# Designing a minibinder for a Klebsiella RtcR family protein

The target is an RNA repair transcriptional activator of the RtcR family from Klebsiella pneumoniae, possibly a single domain of it.

Target sequence: MMKRSVAIGLSAAHLNRAGRGAARGKKGRASIGLCQQPALLTGRLELIRGNDARDLGLAERIRADIAAVSPHTEVRLQQMELRNPWDFEEVYGALHDFVSAYPFDTEREDYLVHITTGTHVAQICWFLLTEARYLPARLVQTSPSRRK

Starting binder: MSKKELLAALAEKISEVIDKNFGGGDVHIISNSEYTSIMREAVEKFSPSERKLFEAVLKFLEELR

The two are predicted to dock like this:
Amino acid sequence: MMKRSVAIGLSAAHLNRAGRGAARGKKGRASIGLCQQPALLTGRLELIRGNDARDLGLAERIRADIAAVSPHTEVRLQQMELRNPWDFEEVYGALHDFVSAYPFDTEREDYLVHITTGTHVAQICWFLLTEARYLPARLVQTSPSRRK
Amino acid sequence: MSKKELLAALAEKISEVIDKNFGGGDVHIISNSEYTSIMREAVEKFSPSERKLFEAVLKFLEELR
């Protein structure tokens, strides 16, 4: 029996390791790249975005780009407020609240959490949540096909 | 250095180790044990006093197993 693959990840708009998005580290490209991976066959992406209009606009653009390259991937936009994405306690609490409210269905779905997007604090928080079993997911890292 | 600053530095070092080990491929599913090994490698780049701060985090992770 093949379970539907569901990925969960932060949009690059509000959590960016490099700060500014150059074209090569452009916000959201990692999420698009995730959905292009034939080995993953992502059926749904829970794309967590920030609450302001700029964050929504970026998330909508990511969703449109994914629709163009992976039309079978359902993209759901999810909101999360992070005032300081480098604050460990705030990020852990916000991610914990999100996964606690999420209706996981592990009988029908396999979950991957995309640790590539967001800050390095968020990456550790995703790991801690999976290790603590609050998040029934495996970690997935994607590399942009950068030439630099 | 504060606890928050040390955790941020640890996360940055972990990201460097991940990039080194996985930067050549397109996608990697990382097991929790692999991530823990990566974290331990990253922690070794810090001074003994800084590593003491991280020991509570690592012990917490061991207890969650």

Every complex described here is a computed model, and every binding outcome is a prediction, not a measurement.

## 1. What happens when isoleucine 29 goes to glutamine and leucine 64 to glutamate?

This mutant is expected to be a far weaker binder than its parent, the best design so far, which stays in place. In the parent's strand, Ile29 rests on the target's Leu112, Arg138 and Val140, while Leu64, in the third helix, meets the target's Glu131. The mutant cannot be placed reliably. Burying a polar amide or bringing two acids together could each be costly.

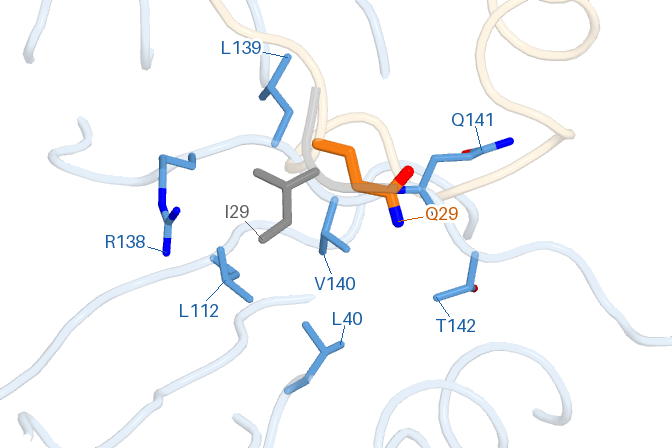
Isoleucine 29 to glutamine, overlaid on the parent's pose, with the old side chain gray, the new one orange and target residues, including Leu112, Arg138 and Val140, blue. Only one of the repeated predictions is pictured each time, with dashes for its possible hydrogen bonds; some don't hold up in repeat predictions, and the text doesn't count them.

## 2. How does the binder take tyrosine 35 to phenylalanine with leucine 61 to phenylalanine?

Much weaker binding is predicted, and the parent is kept. Tyr35, in the second helix, hydrogen-bonds to the target's Gln123 and lies against Phe127 and Leu139. The binder's Leu61 touches the target's Phe127 and Leu128. No dependable pose emerges, so the lost hydroxyl and the added bulk both remain suspects.

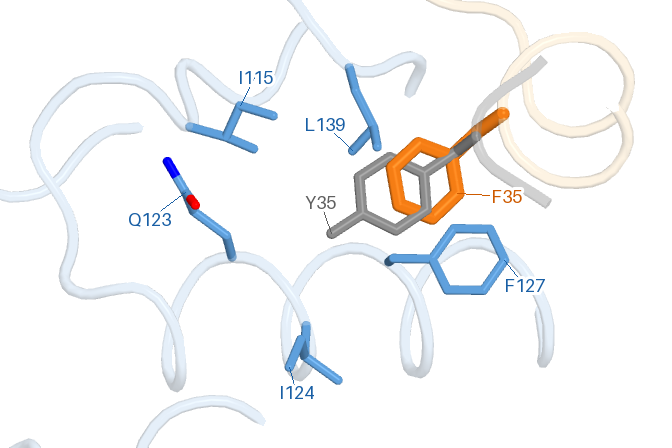
Tyrosine 35 to phenylalanine, with the target's Gln123, Phe127 and Leu139.

## 3. What about aspartate 19 to glycine with tyrosine 35 to phenylalanine?

The prediction is a far weaker binder with no settled pose, so the parent remains. Asp19 only grazes the target's Gln141, although glycine could loosen the binder's first helix. The substitution shared with the previous mutant casts suspicion on position 35 without isolating it.

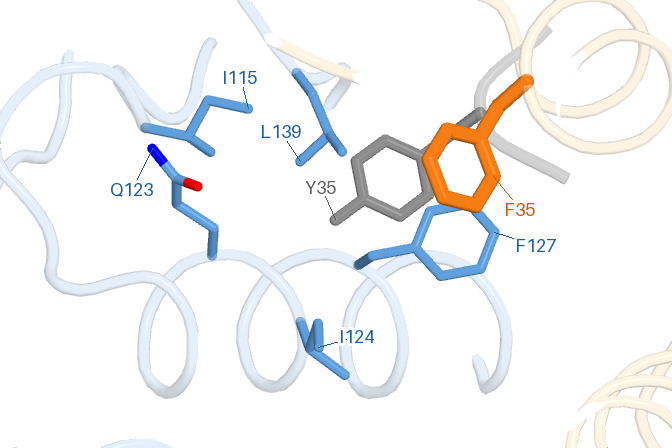
Tyrosine 35 to phenylalanine in this mutant, near the target's Gln123, Ile124 and Phe127.

## 4. What comes of tyrosine 35 to glutamate and leucine 61 to isoleucine?

Expect a weaker binder, which is set aside. Its position on the target is uncertain. Glutamate would put a charge where the ring covers the target's Phe127 and Leu139, and isoleucine changes the branching of another binder side chain that meets Phe127. Either could contribute.

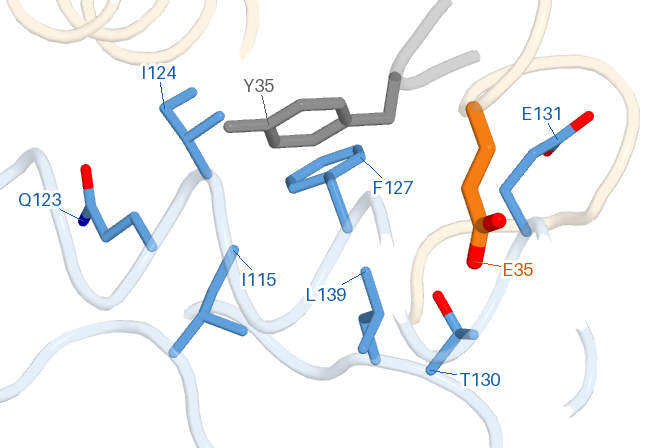
Tyrosine 35 to glutamate, with the target's Gln123, Phe127, Glu131 and Leu139.

## 5. How do alanine 11 to tyrosine and aspartate 26 to tyrosine fare?

Together they are expected to weaken binding, and neither is kept. Ala11, in the first helix, sits against the target's His120 and Ile124, and the loop residue Asp26 forms a backbone hydrogen bond with the target's Ser143. A ring may not fit at position 11, but the mutant has no trustworthy pose to check.

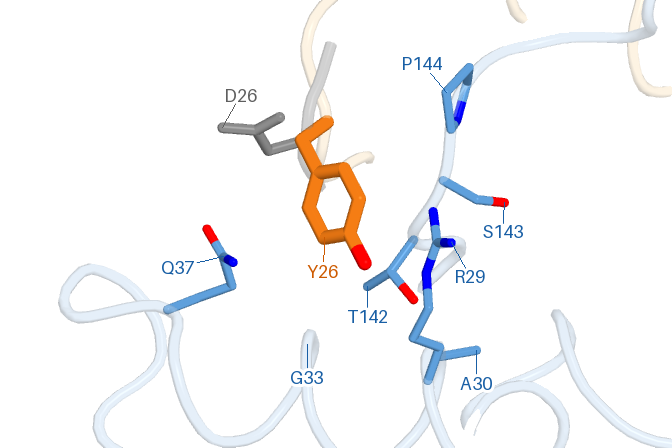
Aspartate 26 to tyrosine, with the target's Gln37, Thr142, Ser143 and Pro144.

## 6. And alanine 11 to glycine with aspartate 26 to serine?

This mutant is expected to be a stronger binder and becomes the parent. Gly11 makes little contact, and Ser26 keeps the backbone bond to the target's Ser143. The binder's Leu10, Glu12 and Ser15 now reach the target's Ile124, His120 and Gln123, respectively. Removing a methyl group may let the helix settle closer, though the two substitutions cannot be credited separately.

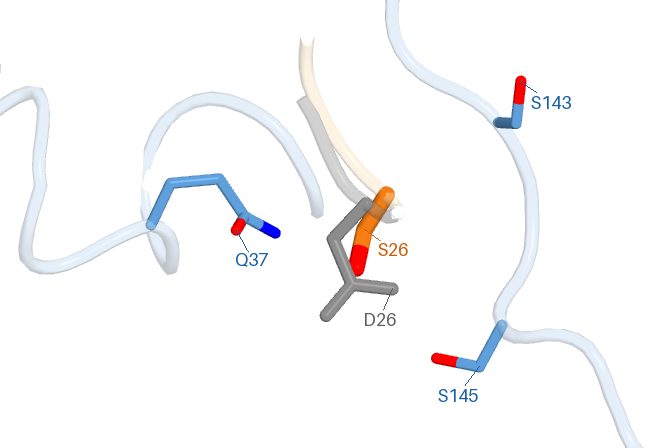
Aspartate 26 to serine, with the target's Gln37, Ser143 and Ser145.

## 7. What does valine 27 to leucine do?

Predicted binding weakens, so valine stays. This strand residue still touches the target's Gln37 and Leu40 but trades Thr142 for Val140. The binder's Tyr35 gains the target's Ile115, while Lys4, Leu10 and Ser15 in the first helix each lose a contact. The longer side chain may nudge the whole binder out of position.

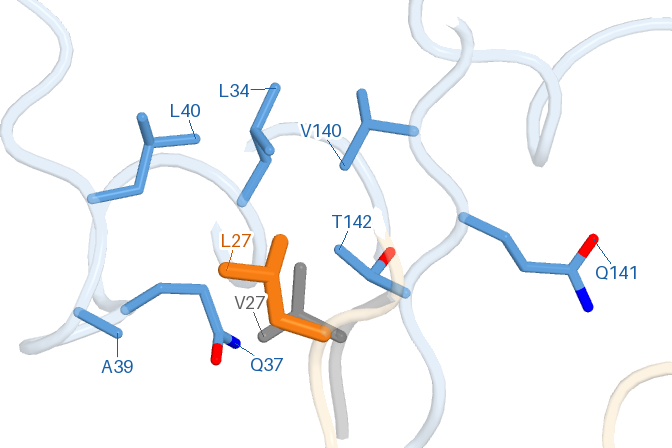
Valine 27 to leucine, with the target's Gln37, Leu40, Val140 and Thr142.

## 8. Does glycine 24 to glutamate make a difference?

The mutant is expected to bind about as well as the parent, which is retained. Gly24 only brushes the target's Arg146, whereas glutamate lies against it. Despite the opposite charges, this loop contact appears to add little.

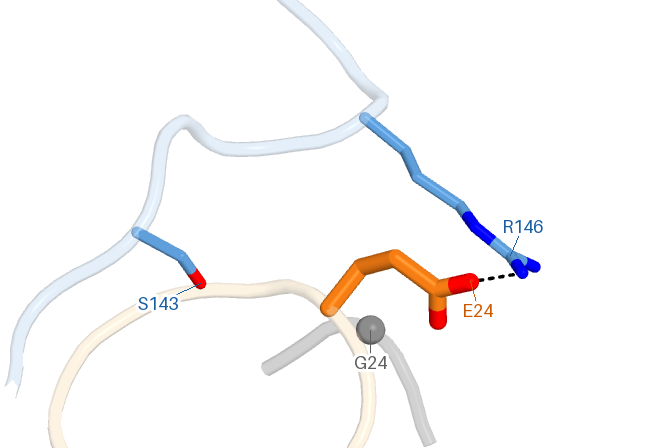
Glycine 24 to glutamate, with the target's Ser143 and Arg146.

## 9. What follows from lysine 4 to asparagine?

A far stronger binder is expected, and it takes over as parent. Near the start of the first helix, Lys4 simply leaned on the target's Asp87. Asn4 touches Trp86 and Asp87 and hydrogen-bonds to both Asp87 and the Phe88 backbone, so the short amide probably anchors this end more precisely.

The binder's Lys3 also gains a salt bridge to the target's Glu89. Binder residues Ser15 and Ile30 pick up the target's Gln141, with Ser15 releasing Gln123.

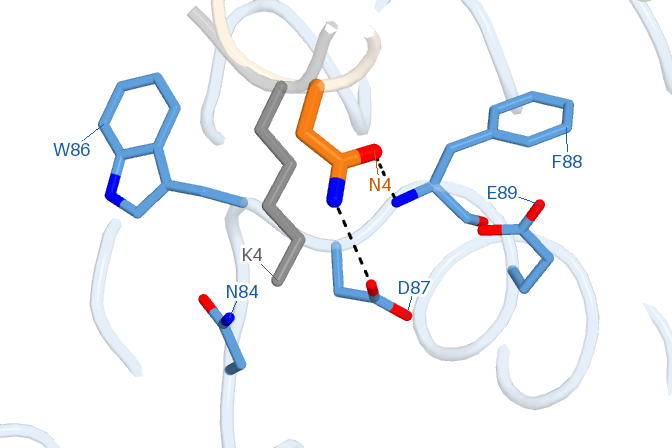
Lysine 4 to asparagine, with the target's Trp86, Asp87, Phe88 and Glu89.

## 10. What is the effect of leucine 10 to phenylalanine?

The models point to a weaker binder, and leucine is kept. Leu10, in the first helix, nestles against the target's Ile124, which phenylalanine hardly reaches. Smaller contacts come and go elsewhere. The flat ring seems a poorer match for this spot despite its size.

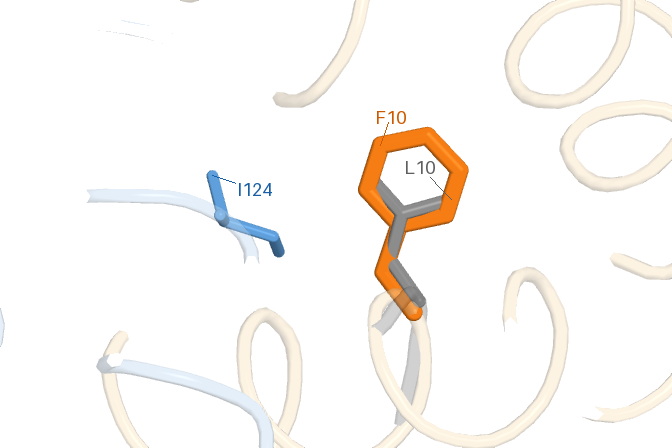
Leucine 10 to phenylalanine, with the target's Ile124.

## 11. What does tyrosine 35 to phenylalanine do alone?

On its own it is expected to make a far weaker binder, so tyrosine stays. The ring still covers the target's Phe127 and Leu139, but the hydrogen bond to Gln123 is gone. The binder's Lys3 and Asn4 also lose hold of the target's Glu89 and Asp87. The hydroxyl probably helps orient the entire binder, and its loss could account for mutants 2 and 3.

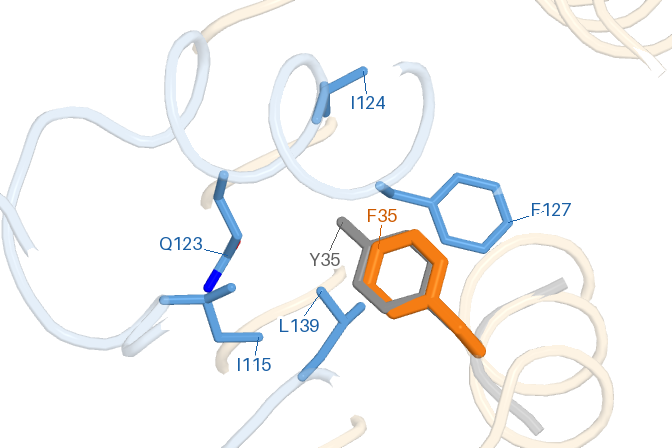
Tyrosine 35 to phenylalanine as a single substitution, with the target's Gln123, Phe127 and Leu139.

## 12. Where does valine 27 to alanine lead?

Expected binding is essentially unchanged, and the parent carries on. Alanine keeps the target's Gln37 and Leu40 but loses Thr142, while the binder's Ile29 gains the target's Leu40. Thr142 contact thus looks dispensable, which suggests that leucine's problem here was its bulk or shape.

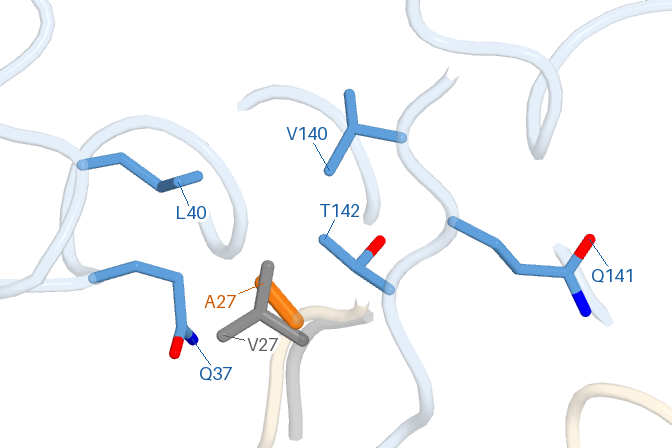
Valine 27 to alanine, with the target's Gln37, Leu40 and Thr142.

## 13. How does threonine 36 to aspartate compare?

It is expected to give a stronger binder and is adopted. In the second helix, Thr36 scarcely meets the target's Phe127, while Asp36 rests against it. The binder's Ile29 and Tyr35 gain the target's Leu40 and Ile115, respectively. Aspartate is no natural partner for an aromatic ring, so the benefit may be indirect.

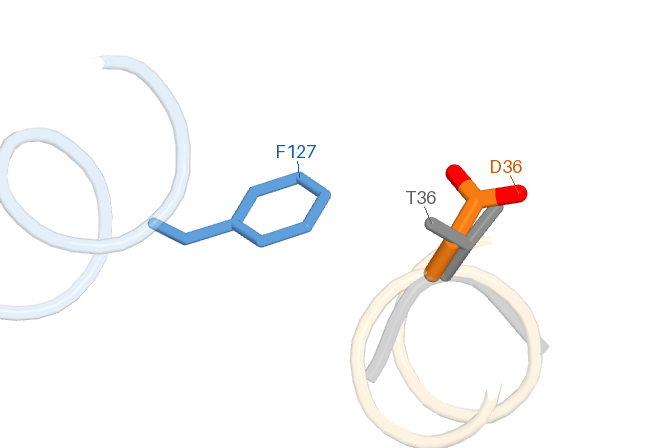
Threonine 36 to aspartate, with the target's Phe127.

## 14. What happens with methionine 39 to leucine?

Binding is predicted to be weaker, leaving the parent in place. Both side chains reach from the second helix to the target's Phe127, but the binder's Leu7 loses the target's Ile124. Flexible methionine may fit in a way that branched leucine cannot, though the contacts say little.

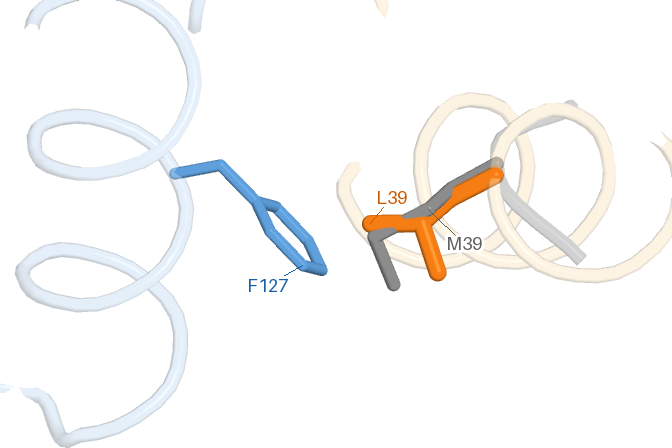
Methionine 39 to leucine, with the target's Phe127.

## 15. What about isoleucine 38 to alanine with leucine 53 to glutamate?

The pair is expected to yield a stronger binder, and both substitutions carry forward. These positions, in the second and third helices, make no lasting target contact before or after, and the binder's Asp36 even loses the target's Phe127. The contacts do not explain the gain.

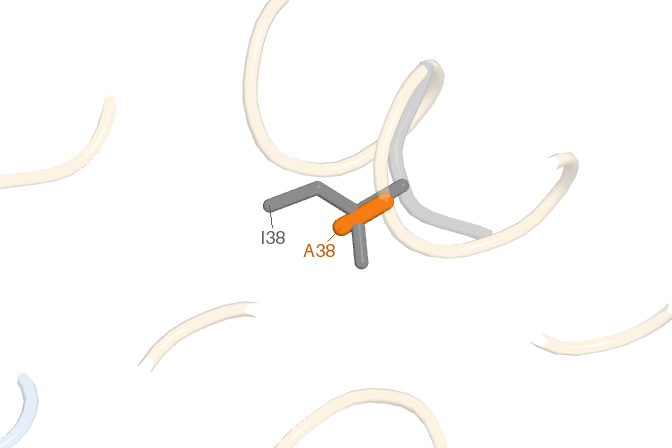
Isoleucine 38 to alanine, with no target residue near enough to draw.

## 16. What results from isoleucine 30 to valine and tyrosine 35 to serine?

This mutant should be a far weaker binder, by prediction, and is dropped. Val30 keeps the strand's backbone bond to the target's Leu139 and also packs against it. Ser35 retains the target's Phe127 but loses Ile115, Gln123 and Leu139. The first helix's contacts shift, and the binder's Asp36 nears the like-charged target Glu131. Serine is the likelier cause, since its hydroxyl lacks tyrosine's reach.

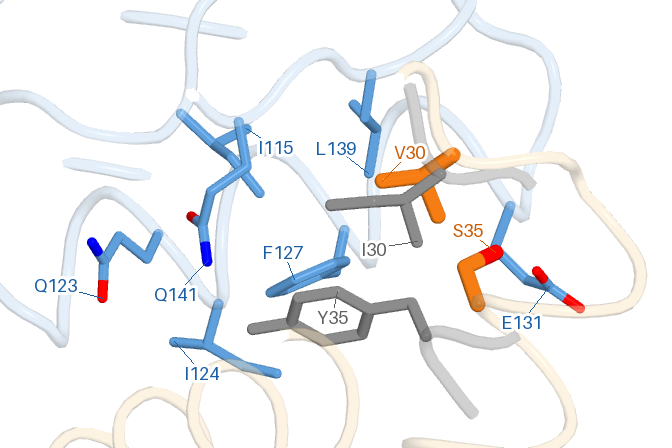
Tyrosine 35 to serine and isoleucine 30 to valine, with the target's Ile115, Gln123, Phe127 and Leu139.

## 17. How do serine 26 to threonine and leucine 64 to methionine turn out?

Neither a stronger nor a weaker binder is expected, so the parent stands. Thr26 keeps serine's hydrogen bonds to the target's Gln37 and Ser143 and adds contact with Ser145. Met64 extends beyond the target's Phe88 to Tyr92 and Leu128. These gains may be offset as the binder's Ser15 and Ile29 lose the target's Gln141 and Val140, respectively.

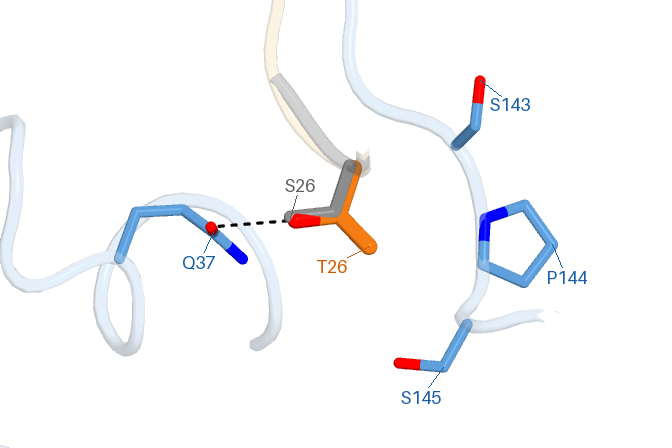
Serine 26 to threonine, with the target's Gln37, Ser143 and Ser145.

## What does this target want from a binder?

The best design overall is mutant 15, expected to be a far stronger binder than the starting design and modeled with a confident interface. It carries Asn4, Gly11, Ser26, Asp36, Ala38 and Glu53.

Final binder: MSKNELLAALGEKISEVIDKNFGGGSVHIISNSEYDSAMREAVEKFSPSERKEFEAVLKFLEELR

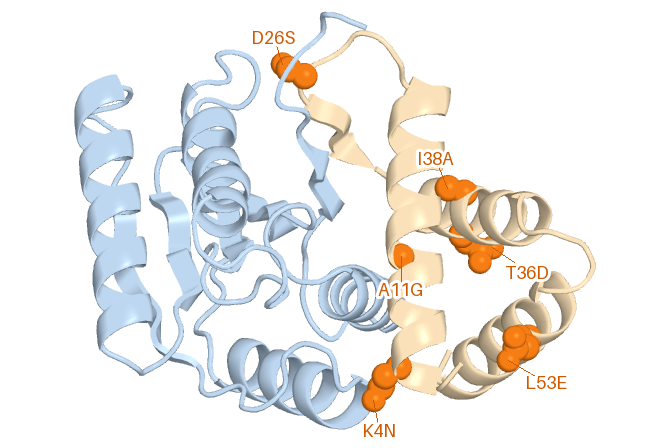
The final complex, with the target pale blue, the binder pale orange and side chains that differ from the start as orange spheres.

The predictions favor tyrosine at binder position 35, with its ring on the target's Phe127 and Leu139 and its hydroxyl on Gln123. They favor asparagine at binder position 4, bonding to the target's Asp87 and Phe88 backbone, beside a Lys3 that pairs with the target's Glu89.

In the favored models, the backbones of binder residues 26, 28 and 30 pair with the target's Ser143, Gln141 and Leu139. Between them sit a small side chain at 27 and a hydrophobic one at 29. Binder Leu10 suits the target's Ile124, and binder Met39 its Phe127. Aspartate helps at 36, while glycine 11 with serine 26, and alanine 38 with glutamate 53, are supported only as pairs.

The predictions discourage replacing the binder's Tyr35, adding bulk at positions 10 or 27, and putting leucine at 39. They also give no reward for extra contact alone, as at binder positions 24 and 64.